# A nanobody against the helices and strands of an addiction module antitoxin

An aspartate projected from a helix of the target, placing a negative charge beside a patch of hydrophobic side chains. That target was a protein from the Terrabacteria group annotated as an addiction module antitoxin, and the binder was a 118-residue nanobody. Every structure here was predicted, and every binding outcome was inferred from those structures, with nothing measured.

Target sequence: MYRVEISPAADRDLEKLKSRIRMQDFEQLRNAVRSLAEEPRPRGVRKIRGTKKAYRIRVGNYRVVYDVYDSDNLVLILQIARRSETTYRQ

Starting nanobody: EVQLVESGGGVVQPGRSLRLSCAASGFLFSFSYMHWVRQAPGKGLEWIGNINQGGSTEYNPSLKSLVTISRDDSTNTLYLQMNSLRAEDTAIYYCARLLIYYGNLSYWGKGTLVTVSS

Predicted starting complex, target first:
Amino acid sequence: MYRVEISPAADRDLEKLKSRIRMQDFEQLRNAVRSLAEEPRPRGVRKIRGTKKAYRIRVGNYRVVYDVYDSDNLVLILQIARRSETTYRQ
Amino acid sequence: EVQLVESGGGVVQPGRSLRLSCAASGFLFSFSYMHWVRQAPGKGLEWIGNINQGGSTEYNPSLKSLVTISRDDSTNTLYLQMNSLRAEDTAIYYCARLLIYYGNLSYWGKGTLVTVSS
Repeated sequence: MYRVEISPAADRDLEKLKSRIRMQDFEQLRNAVRSLAEEPRPRGVRKIRGTKKAYRIRVGNYRVVYDVYDSDNLVLILQIARRSETTYRQ
Repeated sequence: EVQLVESGGGVVQPGRSLRLSCAASGFLFSFSYMHWVRQAPGKGLEWIGNINQGGSTEYNPSLKSLVTISRDDSTNTLYLQMNSLRAEDTAIYYCARLLIYYGNLSYWGKGTLVTVSS
């Protein structure tokens, strides 16, 4: 079972979302993050090209970007964003 | 500002049970691993266990039969249930949000003293 840590950047992402997100969507995000402890590469995961350990999953209208450190049994959540915000990042 | 405030410590007799609480604020508690750690007089820090975002727990094998960690995400509260207390369980008990990959950003409460004494 992997340990799941939330990066400072992802903490800030979640804090921004907290006041604007539906309770159901917030719970979906929490459950998805929790489930990465048991299976860090769930069905539908996308590996991010050009990286050794970065992955992305979709959770409703949101994406969760994270690193997997298999040797440390660690998942590090890097970003949580609404999917429509991807134009800012190219 | 992250705050962790432990409570429920005090003097208890051997063989009794005690429940400690930790009130959390300043971060999204429900998305965080939470830990309990203790320090007996004159000794180093001893990890008790953790609880993940979904309520699954992991315990120090030496303490596994004596402790139960739980959480209430609706009140941002972490709990430590201790049973069959012994004099060797006398310690300051801390709740913590340990960010192992960001060790300098780990957060600790001030602790609550538990004294197990006849």

Residues are numbered sequentially along each chain, without an antibody numbering scheme.

In the starting model, the binder's CDR1 laid Leu28 and Phe31 against the target's helices around Leu14 and Phe26. Gln53 of CDR2 hydrogen-bonded to the backbone of target Val4, and framework Asp73 paired with target Arg30. CDR3 ran along the strand carrying target Glu5 and also reached Pro8 and the aspartate, Asp11. Each mutant was made from the current lead, meaning the best design up to that point, and compared with it.

## CDR2, CDR3 and the target's strands

Predicted binding by the mutant combining G54Y in CDR2 with L99W in CDR3 trailed that of the starting design. Binder Gly54 had only grazed target Arg30 and Arg34, as had Leu99 with target Glu5 and Ile6. The mutant could not be placed reliably on the target. The large rings may have lacked room, but neither replacement could be blamed alone.

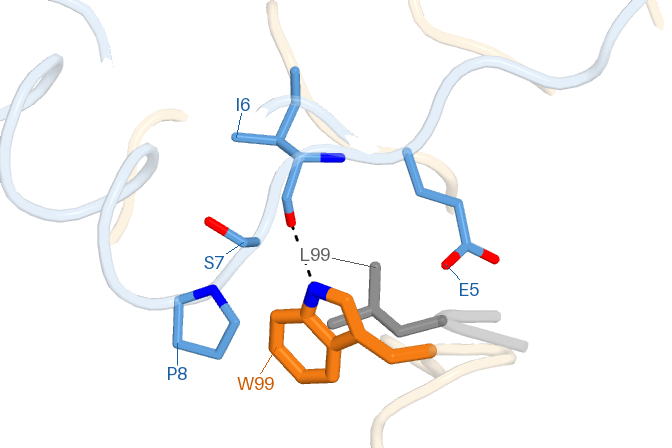
L99W beside target Glu5, Ile6, Ser7 and Pro8, with the old side chain in gray, the new one in orange and target residues in blue. The close-ups each come from a single predicted structure, whose polar contacts are dashed; a bond that most other predictions lack is treated as absent in the text.

Carrying Y101K in CDR3, the binder formed a predicted interaction that roughly matched that of the current lead. Tyr101 had hydrogen-bonded to target Glu5 and Tyr69 and rested against Tyr69, Leu74 and Leu76. Lysine kept the packing, lost the hydrogen bonds and added a salt bridge to target Asp72. The exchange appeared about even, and the replacement was not kept.

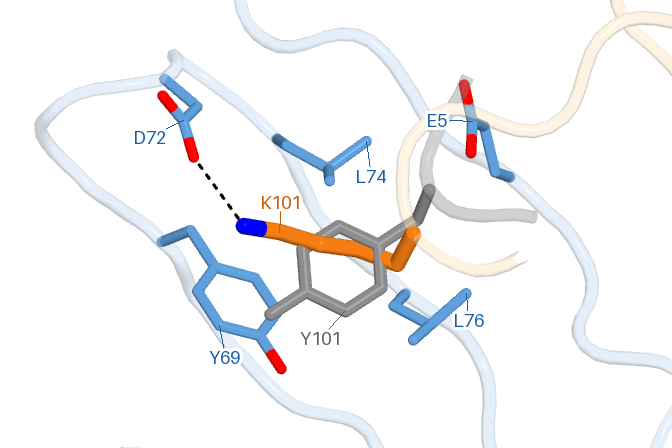
Y101K with target Glu5, Tyr69, Asp72, Leu74 and Leu76.

Together, G54S and L99N were predicted to make the binder bind worse. The light contacts of Gly54 and Leu99 gave way to a complex of uncertain geometry. Both new side chains were modest in size and polar, so aromatic bulk was not the only way to upset this pair of positions.

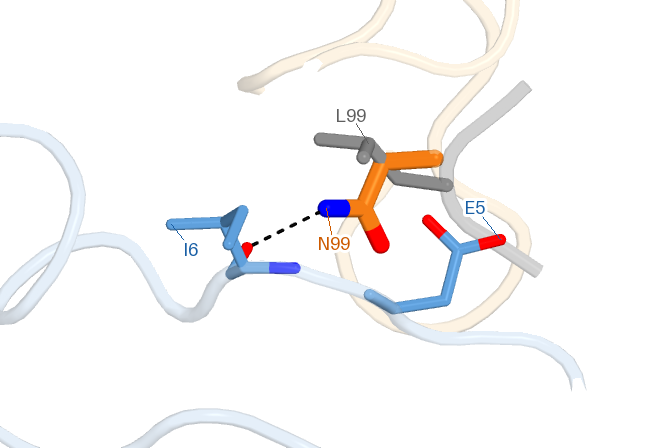
L99N next to target Glu5 and Ile6.

## The helical face and its borders

R97W, in CDR3, made computed binding weaker. Binder Arg97 had formed a salt bridge with target Asp11, which a neutral indole could not reproduce. Loss of that charge pair was a likely cause, although the model gave no dependable position for the tryptophan.

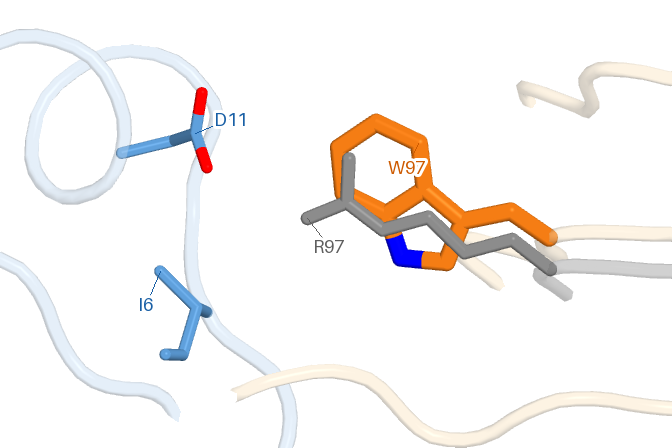
R97W near target Ile6 and Asp11.

Bearing F31R in CDR1, the binder was expected to bind less strongly. Phe31 had nestled among target Leu14, Phe26, Leu29, Arg30 and Val33. No trustworthy arrangement emerged for the mutant, but a positive charge would plausibly be costly in a largely hydrophobic hollow bordered by another arginine.

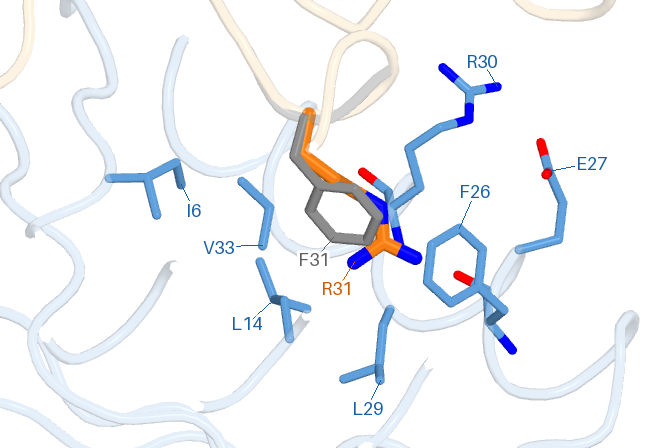
F31R laid onto the earlier design's pose, among target residues including Leu14, Phe26, Leu29, Arg30 and Val33.

The modelled complex with the R97I mutant held together less tightly than that of the current lead. Its contacts were uncertain, but isoleucine could not replace the salt bridge to target Asp11. With a branched aliphatic group faring poorly as well as a large ring, the missing charge seemed a better explanation than size.

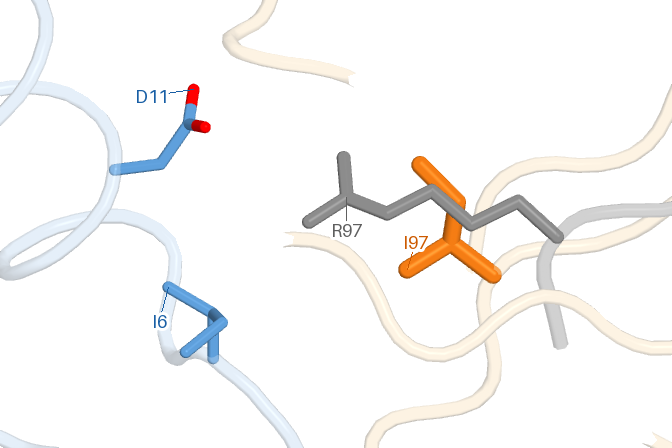
R97I near target Ile6 and Asp11.

Predicted binding by the Y33F mutant fell short of that of the current lead. Tyr33, in CDR1, had lain against target Arg3 and Val4. The replacement removed only a hydroxyl, yet left the binder without a well-defined placement. No hydrogen bond to the target had been seen for that group, so the contacts did not explain the result.

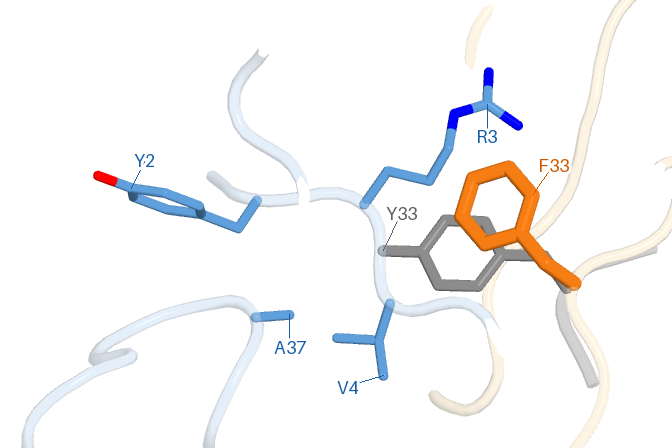
Y33F with target Tyr2, Arg3, Val4 and Ala37.

With G54Q, the binder's computed interaction was weaker than that of the current lead. Gly54 had merely brushed target Arg30 and Arg34, and the glutamine could not be located with confidence. This mutant isolated position 54 and suggested that glycine mattered for its small size or backbone freedom. The starting design remained the current lead.

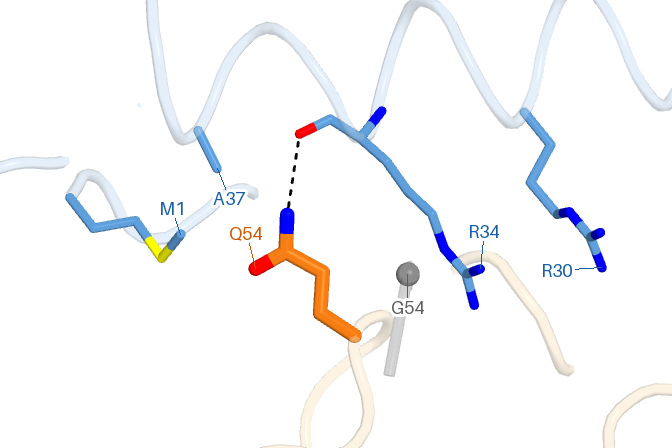
G54Q with target Met1, Arg30, Arg34 and Ala37.

## Along the target from Pro8 to Lys18

L105H, in CDR3, was predicted to make the binder bind better, and the mutant became the current lead. Histidine leaned on target Pro8 as leucine had, perhaps more favorably because a flat ring can stack against proline. Elsewhere, binder Leu99 gained packing with target Glu5 and Tyr102 gained a backbone hydrogen bond to it, while Tyr101 lost its hydrogen bond to target Tyr69. Some of the benefit may therefore have come from the loop resettling.

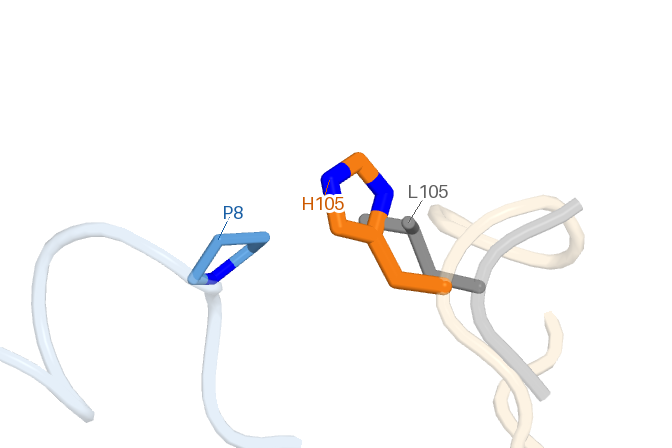
L105H against target Pro8.

L28F, in CDR1, made predicted binding stronger and was carried forward. In the current lead, Leu28 had touched target Leu14, Glu15 and Phe26. Phenylalanine kept those neighbors and also reached Lys18, while binder Ser30 came against target Arg30. The broader ring probably covered more nonpolar surface, including the lysine's hydrocarbon stem.

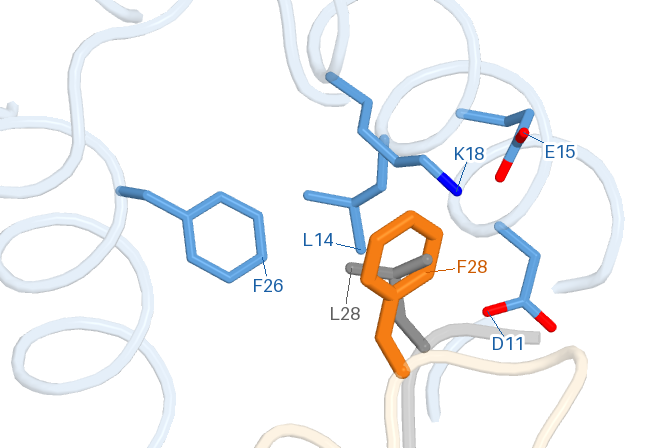
L28F among target Asp11, Leu14, Glu15, Lys18 and Phe26.

Bearing H105W, the binder was computed to bind far less strongly. His105 had sat against target Pro8, whereas the tryptophan mutant found no convincing fit. Since both leucine and histidine had been accommodated, the fused rings were probably too large for this spot, and histidine stayed.

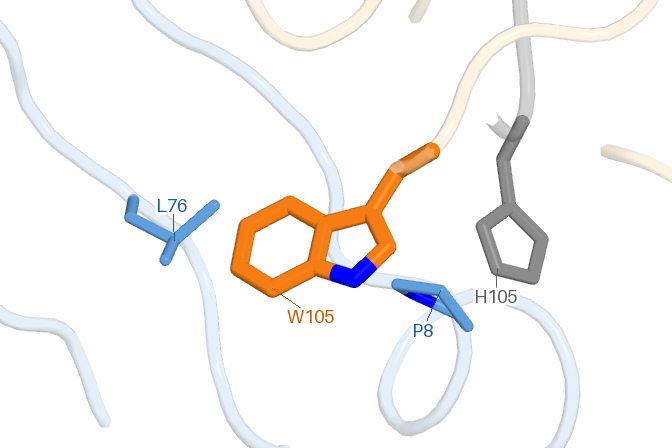
H105W with target Pro8 and Leu76.

The complex with the S32Y mutant was predicted to be tighter, making it the current lead. Ser32, in CDR1, had made no consistent contact with the target. Tyrosine reached target Ile6 and Leu14 and hydrogen-bonded to Asp11, so its ring and hydroxyl seemed well suited to a hydrophobic patch edged by a charge.

The surrounding contacts shifted too. Binder Gly26 gained a backbone hydrogen bond to target Lys18, and Gln53 moved its packing from target Arg34 to Val33. Binder Phe31 and Leu99 drew away from target Ile6 and Glu5, respectively.

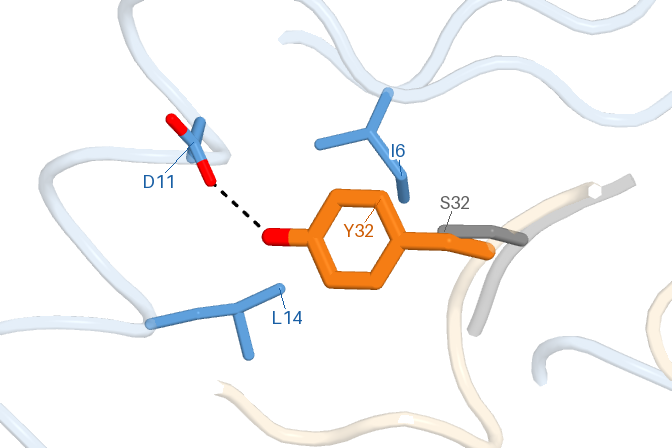
S32Y with target Ile6, Asp11 and Leu14.

## Around target Arg30, Glu5 and Asp11

Predicted binding by the S30Y mutant lagged far behind that of the current lead. Ser30, in CDR1, had touched target Arg30, and tyrosine kept that contact while adding Phe26. The contacts did not account for the large loss, a reminder that touching more of a target need not improve a design.

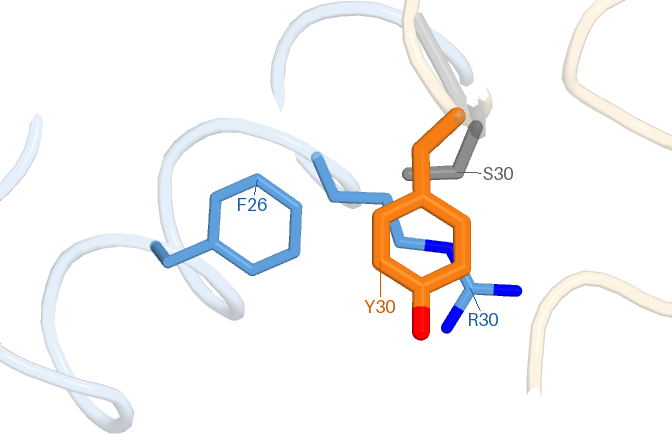
S30Y beside target Phe26 and Arg30.

Carrying Y101K, now in a changed background, the binder formed a stronger predicted interaction than the current lead, and the replacement was kept. By this stage Tyr101 had been hydrogen-bonding to target Arg3 and touching Leu74. Lys101 instead lay against target Tyr69 and made a backbone hydrogen bond to Glu5. Binder Ile100 gained a backbone hydrogen bond to Glu5 as well, and Leu99 settled against target Glu5 and Pro8. A replacement that had earlier been neutral apparently now helped CDR3 sit along the strand.

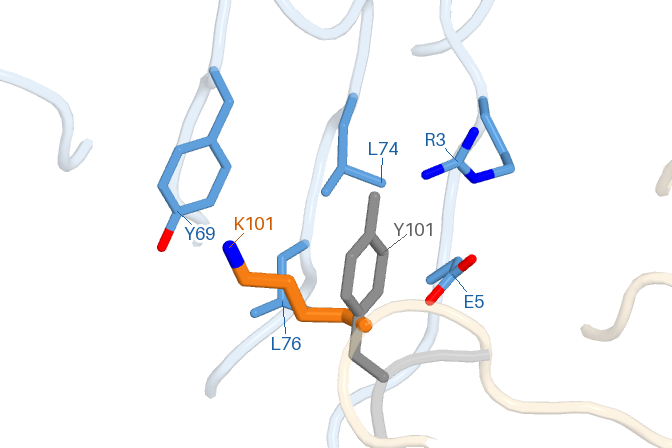
Y101K with target Arg3, Glu5, Tyr69, Leu74 and Leu76.

Y33V and I100M together were predicted to make the binder bind better, and both passed into the current lead. Val33 only skimmed target Arg3 and Val4, where Tyr33 had pressed on Arg3. Met100 retained the backbone hydrogen bond to target Glu5 without isoleucine's packing there. Binder Gln53 regained packing with target Arg34, while Asp73 lost a salt bridge to that residue. These changes offered no clear reason for the gain, and neither replacement could take the credit alone.

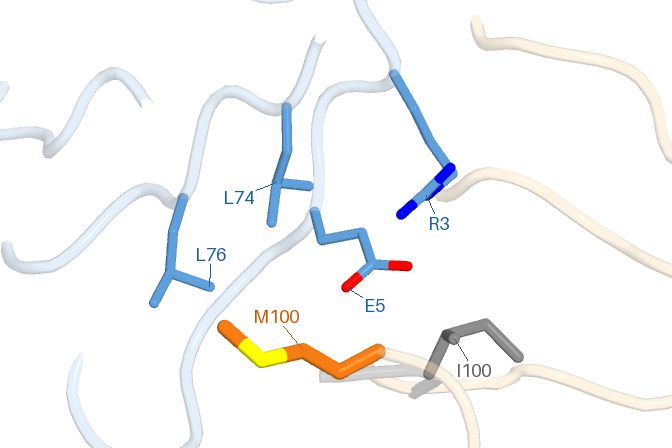
I100M with target Arg3, Glu5, Leu74 and Leu76.

R97Q made modelled binding much weaker. The salt bridge to target Asp11 disappeared, and glutamine found no lasting contact of its own, although binder Val33 moved onto target Arg3. Even a long polar side chain did not stand in for arginine, which strengthened the inference that charge mattered here.

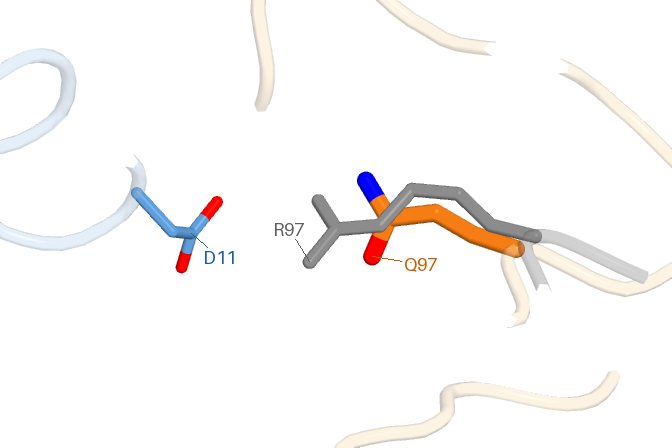
R97Q with target Asp11.

The complex with the mutant combining S30E and H105L was predicted to be far less tight than that of the current lead. Glu30 kept serine's contact with target Arg30, added a salt bridge to it and reached Phe26, while Leu105 touched target Pro8 as histidine had. At target Arg34, binder Asp73 regained its salt bridge and Gln53 lost its packing. The contacts did not explain so large a drop. Earlier mutants cast suspicion on both enlarging residue 30 and giving up His105, but this one could not separate them.

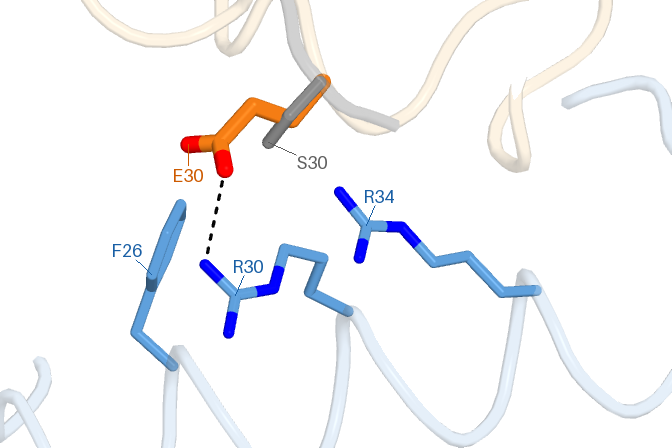
S30E with target Phe26, Arg30 and Arg34.

## The whole interface

The best design overall carried L28F, S32Y, Y33V, I100M, Y101K and L105H. Its predicted binding was far better than that of the starting nanobody, and its interface was modelled with confidence.

Final nanobody: EVQLVESGGGVVQPGRSLRLSCAASGFFFSFYVMHWVRQAPGKGLEWIGNINQGGSTEYNPSLKSLVTISRDDSTNTLYLQMNSLRAEDTAIYYCARLLMKYGNHSYWGKGTLVTVSS

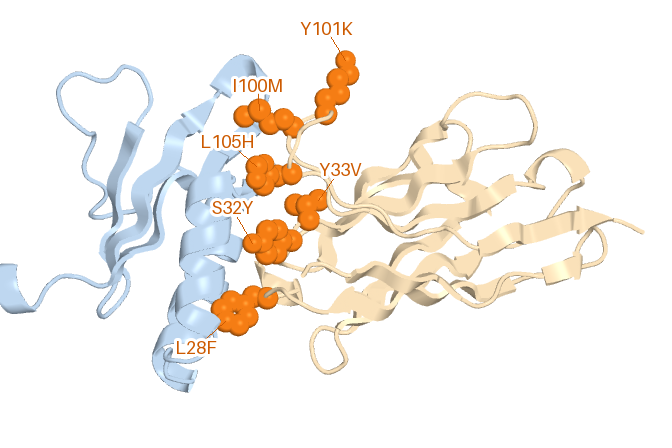
The whole final complex, with the target in pale blue, the binder in pale orange and side chains that differ from the start as orange spheres.

On the target's helical face, the predictions favored aromatic residues in CDR1. Binder Phe28 covered target Leu14, Lys18 and Phe26, and Phe31 filled the hydrophobic hollow extending to Leu29 and Val33. Target Asp11 was best served by a salt bridge from binder Arg97 together with a hydrogen bond from Tyr32, whose ring also met target Ile6 and Leu14.

Along the strand, the favored design used hydrogen bonds involving the backbone, from binder Gln53 to target Val4 and from Met100 to target Glu5. Binder Leu99 and the compact ring of His105 lay against target Pro8. Lys101 helped in only one of the backgrounds tried and was not among the final model's steady contacts, while Val33 and Met100 were supported only as a pair.

The predictions disfavored neutral replacements for binder Arg97, arginine at position 31, phenylalanine at 33 and tryptophan at 105. They also favored leaving Ser30 and Gly54 small near target Arg30, since every mutant that enlarged either was expected to bind worse, even when it gained contacts.